# Nanobody variants against a DUF1799 domain-containing protein

The target was a DUF1799 domain-containing protein from Alcaligenaceae.

Target sequence: MWPENLPTFEAFIALSHCWTWVAPAMGRPVRVGIPSAEIESTLRLLRVKRRVRREMFIELRAMERAALEVFESNE

Starting nanobody, numbered sequentially along the chain: EVQLVESGGGLVQPGGSLRLSCAASGFAISNYPMSWVRQAPGKGLEWIGVIIIGGYTFYNPSLKSLVTISRDNSKNTLYLQMNSLRAEDTATYYCARDSPESWLSQRGETDIWGQGTTVTVSS

This is the structural model for those sequences.
């Protein structure tokens, strides 16, 4: 049970609709990543302080990689 | 059989250090987010931190300087290193396997719990 206001997890959830999808001609679309511009705008809208944005970006990319592994085993 | 078994708890003096182990069976820990959670007597659960798929770690900010989570995939074992222990760190410590999809919520979902190991910090 994670504590409330864990900022990186909150940001990752806020990005749930921002995944880039690619669709093969005959198949279901798959997620391939979250654009840096979406991460930047989300961190700004969540009022993340500039001094921690670099660390949060690195953390979000680690979460993105972990999520992609889950999606690949399920899709 | 999916199972988590914690060990390494015991009595330790204030200022001391302790490393807890969590042996997993029935699944590979590298494929799941793995967490540590503690419960002090008469208190609620307190999340300590998680190691996610890929090996990156996140910690409860109030504990970040005192704890380190690691794993050894070849032994299928999760570790919690605790330093500079204080009386308030007296608790039962649980390891947990989180649902991989729990990253989509602010409150991760644990699907397997260990039985816990008790740490007592007392002079």
């Amino acid at each position: 049970m994670w504590p409330e206001n864990l900022p990186t997890f909150e940001a990752f959830i806020a990005l749930s609709h921002c995944w880039t999808w690619v669709a093969p001609a005959m198949g279901r679309p798959v997620r391939v990543g979250i654009p840096s511009a979406e991460i930047e705008s989300t961190l700004r809208l969540l009022r993340v302080k500039r001094r921690v944005r670099r660390e949060m970006f690195i953390e979000l990319r680690a979460m993105e990689r972990a999520a992609l592994e889950v999606f690949e085993s399920n899709e | 059989e999916v199972q988590l078994v914690e060990s390494g708890g015991g009595l330790v003096q204030p200022g001391g250090s302790l490393r807890l182990s969590c042996a997993a069976s029935g699944f590979a820990i590298s494929n799941y987010p793995m967490s540590w959670v503690r419960q002090a007597p008469g208190k609620g659960l307190e999340w300590i931190g998680v190691i996610i798929i890929g090996g990156y770690t996140f910690y409860n900010p109030s504990l970040k300087s005192l704890v380190t989570i690691s794993r050894d995939n070849s032994k299928n074992t999760l570790y919690l290193q605790m330093n500079s222990l204080r009386a308030e760190d007296t608790a039962t410590y649980y390891c947990a396997r989180d649902s991989p999809e729990s990253w989509l919520s602010q409150r991760g979902e644990t699907d397997i719990w260990g039985q816990g190991t008790t740490v007592t910090v007392s002079s």

All structures and binding effects described here were computed, and none was measured.

(1) F58I replaced the binder's CDR2 residue Phe58, which lay against target Thr8, Phe9, Glu59 and Met63. Here the mutation lowered predicted binding, and the starting design remained the template. Isoleucine kept Phe9 and Met63 but missed Thr8 and Glu59, suggesting that it covered this surface less well than the ring. A new hydrogen bond from binder Thr110 to the target Met1 backbone did not compensate.

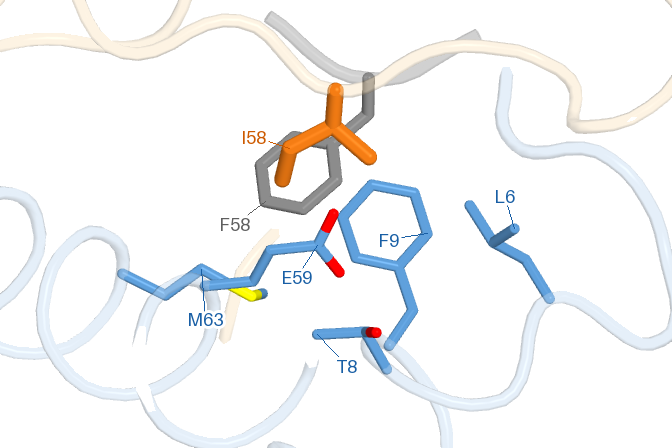
F58I beside target Leu6, Thr8, Phe9, Glu59 and Met63, with the old side chain gray, the new one orange and target residues blue. Throughout, dashed lines are the polar contacts of just the one model drawn; a bond that most other predictions lack is treated as absent in the text.

(2) Q106G removed the side chain of CDR3 Gln106, which rested on target Ile13. In this binder, the mutation boosted predicted binding, and the variant became the template. Gly106 only grazed target Trp2 and Ile13, and binder Trp47 lost Trp2, but binder Gly108 formed a main-chain hydrogen bond with target Met1. Glycine may have let the loop settle differently.

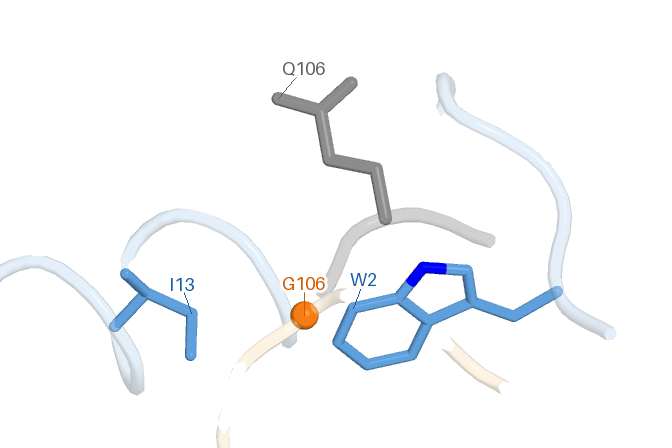
Q106G near target Trp2 and Ile13, with the old binder laid onto the new pose.

(3) I52T put a smaller, polar residue in place of CDR2 Ile52, which contacted target Ala62 and Met63. The I52T variant was predicted to bind the target far worse and was set aside. It could not be placed reliably on the target, so its contacts were unknown. The alanine and methionine patch plausibly needed a fully nonpolar partner.

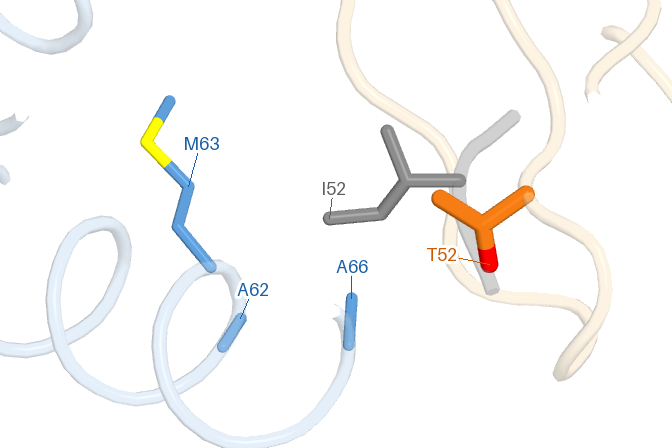
I52T with target Ala62, Met63 and Ala66.

(4) E101G removed the carboxylate of CDR3 Glu101, a residue hydrogen-bonded to target Asn74. Here the mutation lowered computed binding and was not kept. Glycine made no stable contact, although binder Trp47 and Asp98 now engaged target Trp2. Loss of the hydrogen bond, or a looser loop, probably outweighed those gains.

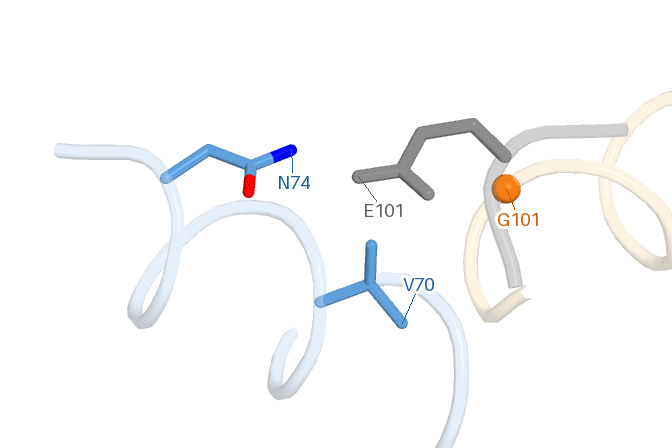
E101G with target Val70 and Asn74.

(5) G108W added an indole at CDR3 Gly108, whose backbone bonded to that of target Met1. In this binder, the mutation boosted modelled binding and was carried forward. Trp108 lay against target Pro3 and Phe9, and its backbone bonded to Glu4 instead. Binder Val37 and Trp47 picked up target Trp2 as Trp103 released it, and binder Tyr56 reached target Ile58. The large ring likely helped bury nonpolar surface near the target's N-terminus.

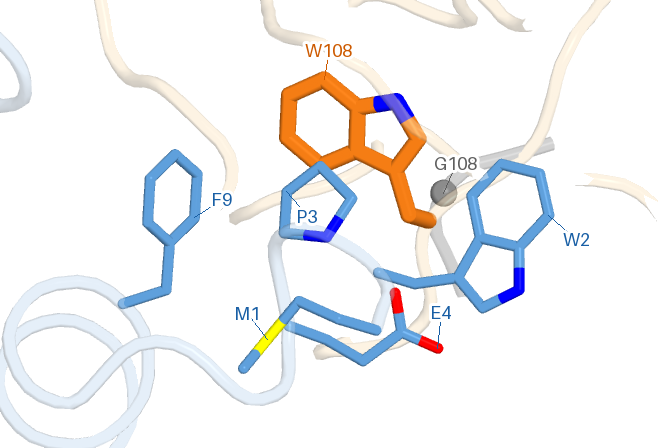
G108W with target Met1, Trp2, Pro3, Glu4 and Phe9.

(6) Y56Q exchanged CDR2 Tyr56, which spanned target Ile58, Glu59 and Ala62, for glutamine. The Y56Q variant was predicted to bind worse, leaving the template unchanged. Gln56 retained only Ala62, while binder Trp103 traded target Met63 for Val70. A flexible amide seemed a poor substitute for a flat ring lying along the helix.

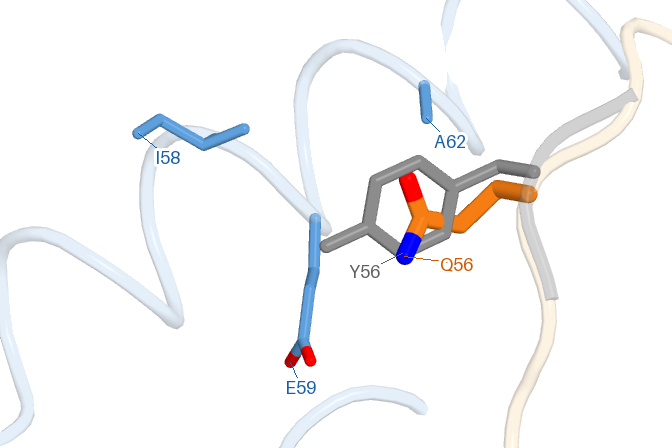
Y56Q with target Ile58, Glu59 and Ala62.

(7) W103I shrank CDR3 Trp103, which in the template touched target Phe9, Met63 and Ala66. Here the mutation raised predicted binding, giving the new template Q106G+G108W+W103I. Ile103 kept Met63 and met target Phe12 in place of Phe9 and Ala66. A compact, branched side chain may have fitted this hydrophobic site more comfortably than the indole.

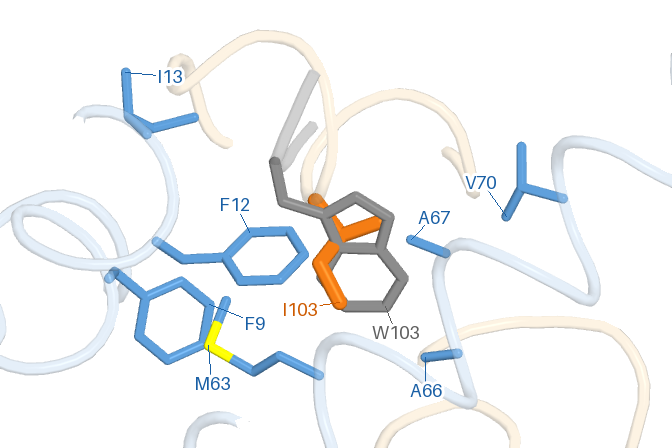
W103I with target residues including Phe9, Phe12, Met63 and Ala66.

(8) Y59D introduced a negative charge at CDR2 Tyr59, which only brushed target Leu6. In this binder, the mutation did not appreciably alter predicted binding and was not adopted. Asp59 was equally peripheral, which probably explained the tolerance. Binder Asn60 lost target Met1, and binder Lys64 lost its salt bridge to target Glu55, suggesting that neither interaction was essential.

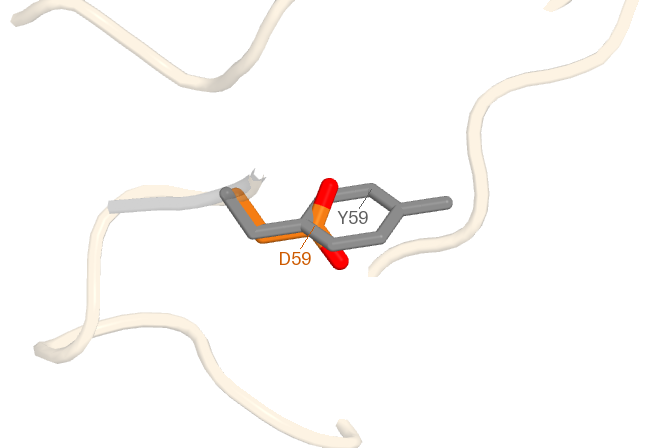
Y59D, with no target residue close enough to be drawn.

(9) Y56F removed the hydroxyl from binder Tyr56, which lay over target Ile58, Glu59 and Ala62. The Y56F variant was predicted to bind about as well, and the template kept tyrosine. Phenylalanine preserved the same contacts. Taken with Y56Q, this pointed to the ring as the useful part of the side chain.

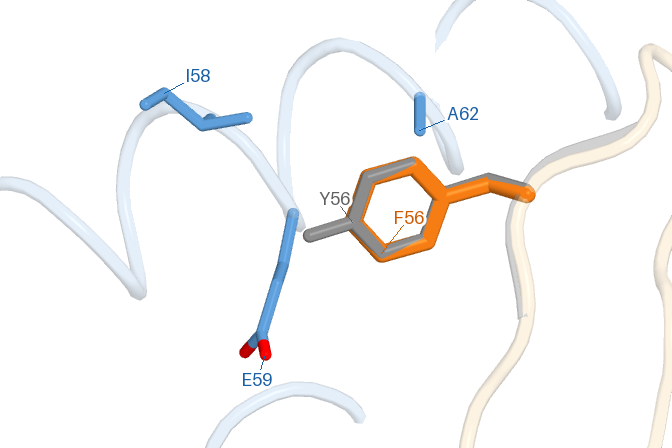
Y56F with target Ile58, Glu59 and Ala62.

(10) I53F enlarged CDR2 Ile53, which sat against target Ala66 and Glu69. Here the mutation sharply lowered predicted binding and was discarded. Phe53 kept both partners and added target Val70, but binder Ile103 left target Phe12 and Met63 for Ala66. The bulkier ring may have disturbed the seating of CDR3, so that a local gain came at a greater cost elsewhere.

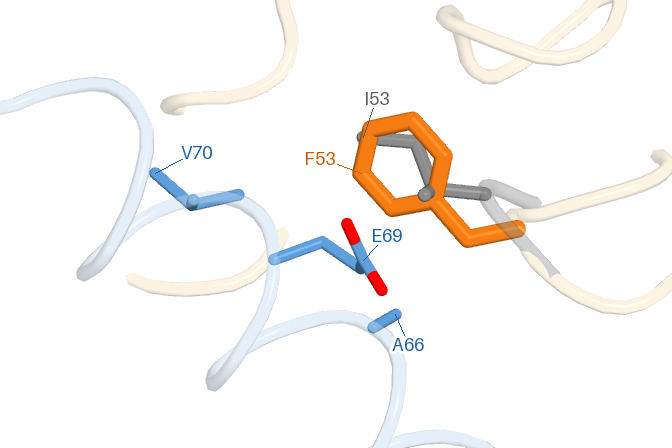
I53F with target Ala66, Glu69 and Val70.

(11) Y56D substituted a short acidic side chain for binder Tyr56, the partner of target Ile58, Glu59 and Ala62. In this binder, the mutation reduced computed binding and was not retained. Asp56 kept only Ala62 of these and formed a salt bridge with target Arg65, while binder Phe58 lost target Thr8 and Phe9. The charge pair apparently could not repay the lost packing, consistent with a preference for a ring at position 56.

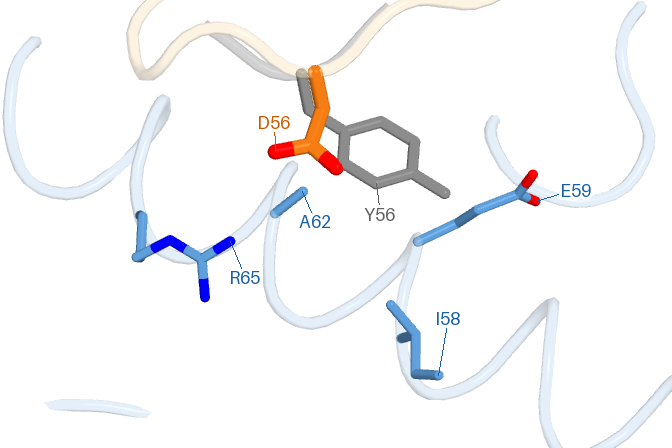
Y56D with target Ile58, Glu59, Ala62 and Arg65.

(12) L104V shortened CDR3 Leu104, which contacted target Ala67, Val70 and Phe71. The L104V variant was expected to bind the target about as well, and leucine stayed in the template. Valine held Ala67 and Phe71, perhaps enough for this nonpolar patch. Binder Ile103 again traded target Phe12 and Met63 for Ala66, so that shift alone could not explain the large predicted penalty of I53F.

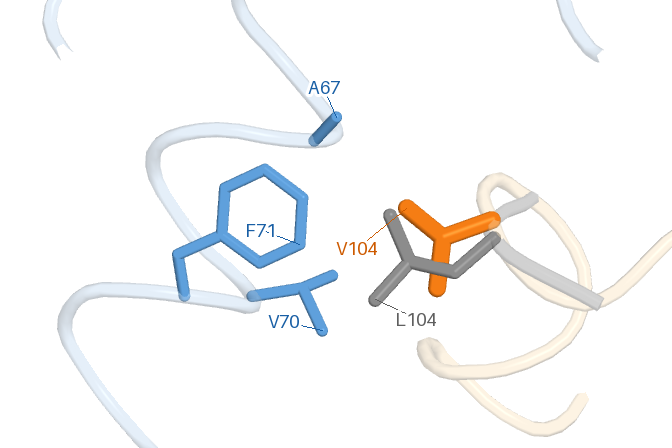
L104V with target Ala67, Val70 and Phe71.

(13) F58Y added a hydroxyl to binder Phe58, which now touched target Leu6, Thr8, Phe9, Glu59 and Met63. Here the mutation lowered modelled binding, and the template was unchanged. Tyr58 kept Glu59 and Met63 and hydrogen-bonded to the Glu59 backbone, but lost Leu6, Thr8 and Phe9. Binder Ile52 also lost target Met63. Satisfying the hydroxyl may have drawn the ring out of its largely nonpolar seat.

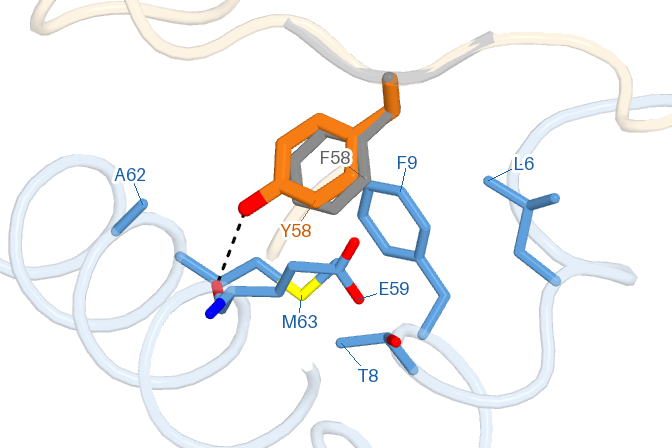
F58Y with target Leu6, Thr8, Phe9, Glu59, Ala62 and Met63.

(14) W108Y placed a smaller aromatic residue at binder Trp108, which covered target Pro3 and Phe9 and bonded through its backbone to Glu4. In this binder, the mutation greatly reduced predicted binding and was dropped. Tyr108 kept Phe9 and reached target Met1 and Trp2, but lost Pro3 and the hydrogen bond. Binder Val37, Tyr56 and Phe58 lost target Trp2, Ile58 and Leu6, respectively, suggesting that the indole helped position the wider interface.

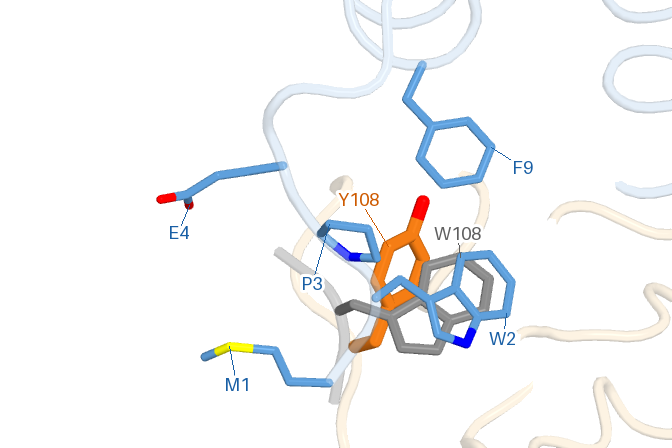
W108Y with target Met1, Trp2, Pro3, Glu4 and Phe9.

(15) I103Y introduced a phenol ring at binder Ile103, which nestled against target Phe12 and Met63. The I103Y variant was predicted to bind worse and was not carried forward. Tyrosine lay on target Ala66 and Val70 instead. Binder Leu104 lost target Ala67 and Val70, although binder Trp108 gained packing against target Glu4. Like tryptophan, tyrosine was probably too bulky for this site, and it may have crowded its neighbour.

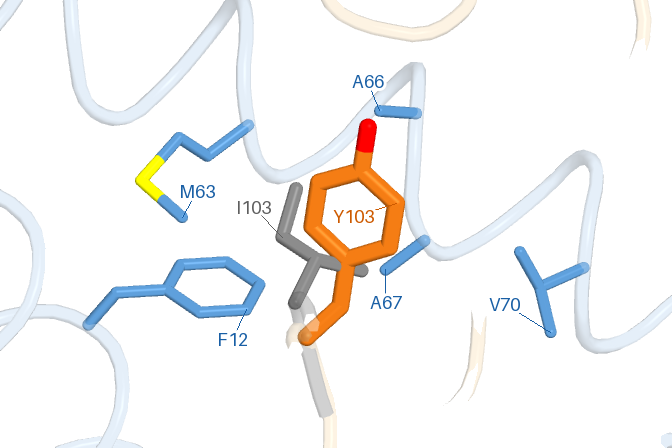
I103Y with target Phe12, Met63, Ala66, Ala67 and Val70.

(16) G106Y placed a large side chain at binder Gly106, which made only glancing contact with target Glu4 and Ile13. Here the mutation kept predicted binding roughly steady, and glycine was retained. Tyr106 rested on Ile13, while binder Ile103 lost target Phe12 and binder Leu104 lost target Ala67. These changes may have cancelled out. Glycine was thus not required, and the contacts did not establish why glutamine had fared less well.

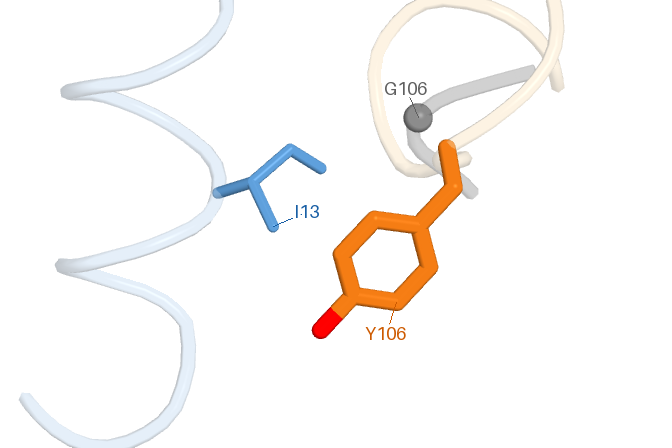
G106Y with target Ile13.

The best design overall was variant 7, Q106G+G108W+W103I. It was predicted to bind far better than the starting nanobody, and its interface was modelled with confidence.

Final sequence: EVQLVESGGGLVQPGGSLRLSCAASGFAISNYPMSWVRQAPGKGLEWIGVIIIGGYTFYNPSLKSLVTISRDNSKNTLYLQMNSLRAEDTATYYCARDSPESILSGRWETDIWGQGTTVTVSS

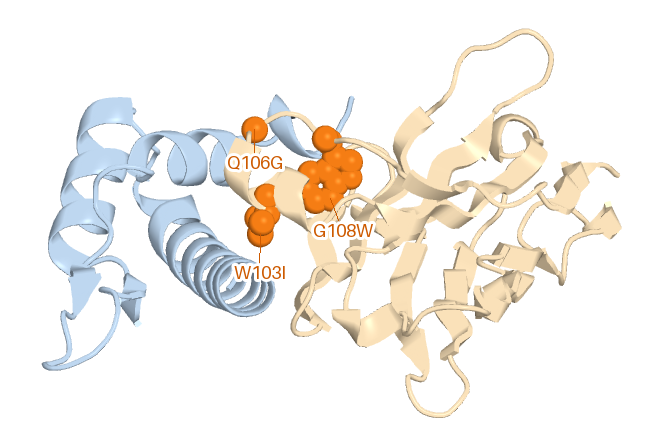
The final complex, with the target pale blue, the binder pale orange and the side chains that differ from the start shown as orange spheres.

Overall, the predictions favored a largely hydrophobic binding surface with closely matched side-chain sizes. In CDR2, they favored isoleucine at position 52 against target Ala62, Met63 and Ala66, and at position 53 against target Ala66 and Glu69. Position 56 called for an aromatic ring, either tyrosine or phenylalanine, along target Ile58, Glu59 and Ala62. Position 58 was best served by phenylalanine, which bridged the target's Leu6 to Phe9 segment and the helix bearing Met63.

In CDR3, the predictions favored Glu101 bonded to target Asn74, a compact Ile103 on target Phe12 and Met63, and leucine or valine at position 104 against target Ala67 and Phe71. The target's N-terminal segment was best met by Trp108, alongside framework Val37, Trp47 and Pro61, which were not varied. Binder position 59 tolerated aspartate, and position 106 accepted glycine or tyrosine.

The changes most strongly disfavored were a small polar threonine at binder position 52, a bulky phenylalanine at 53 and tyrosine in place of the indole at 108. The predictions also argued against polar, nonaromatic residues at 56, isoleucine or tyrosine at 58, glycine at 101 and large rings at 103. They did not reward a new hydrogen bond or salt bridge that came at the expense of aromatic packing.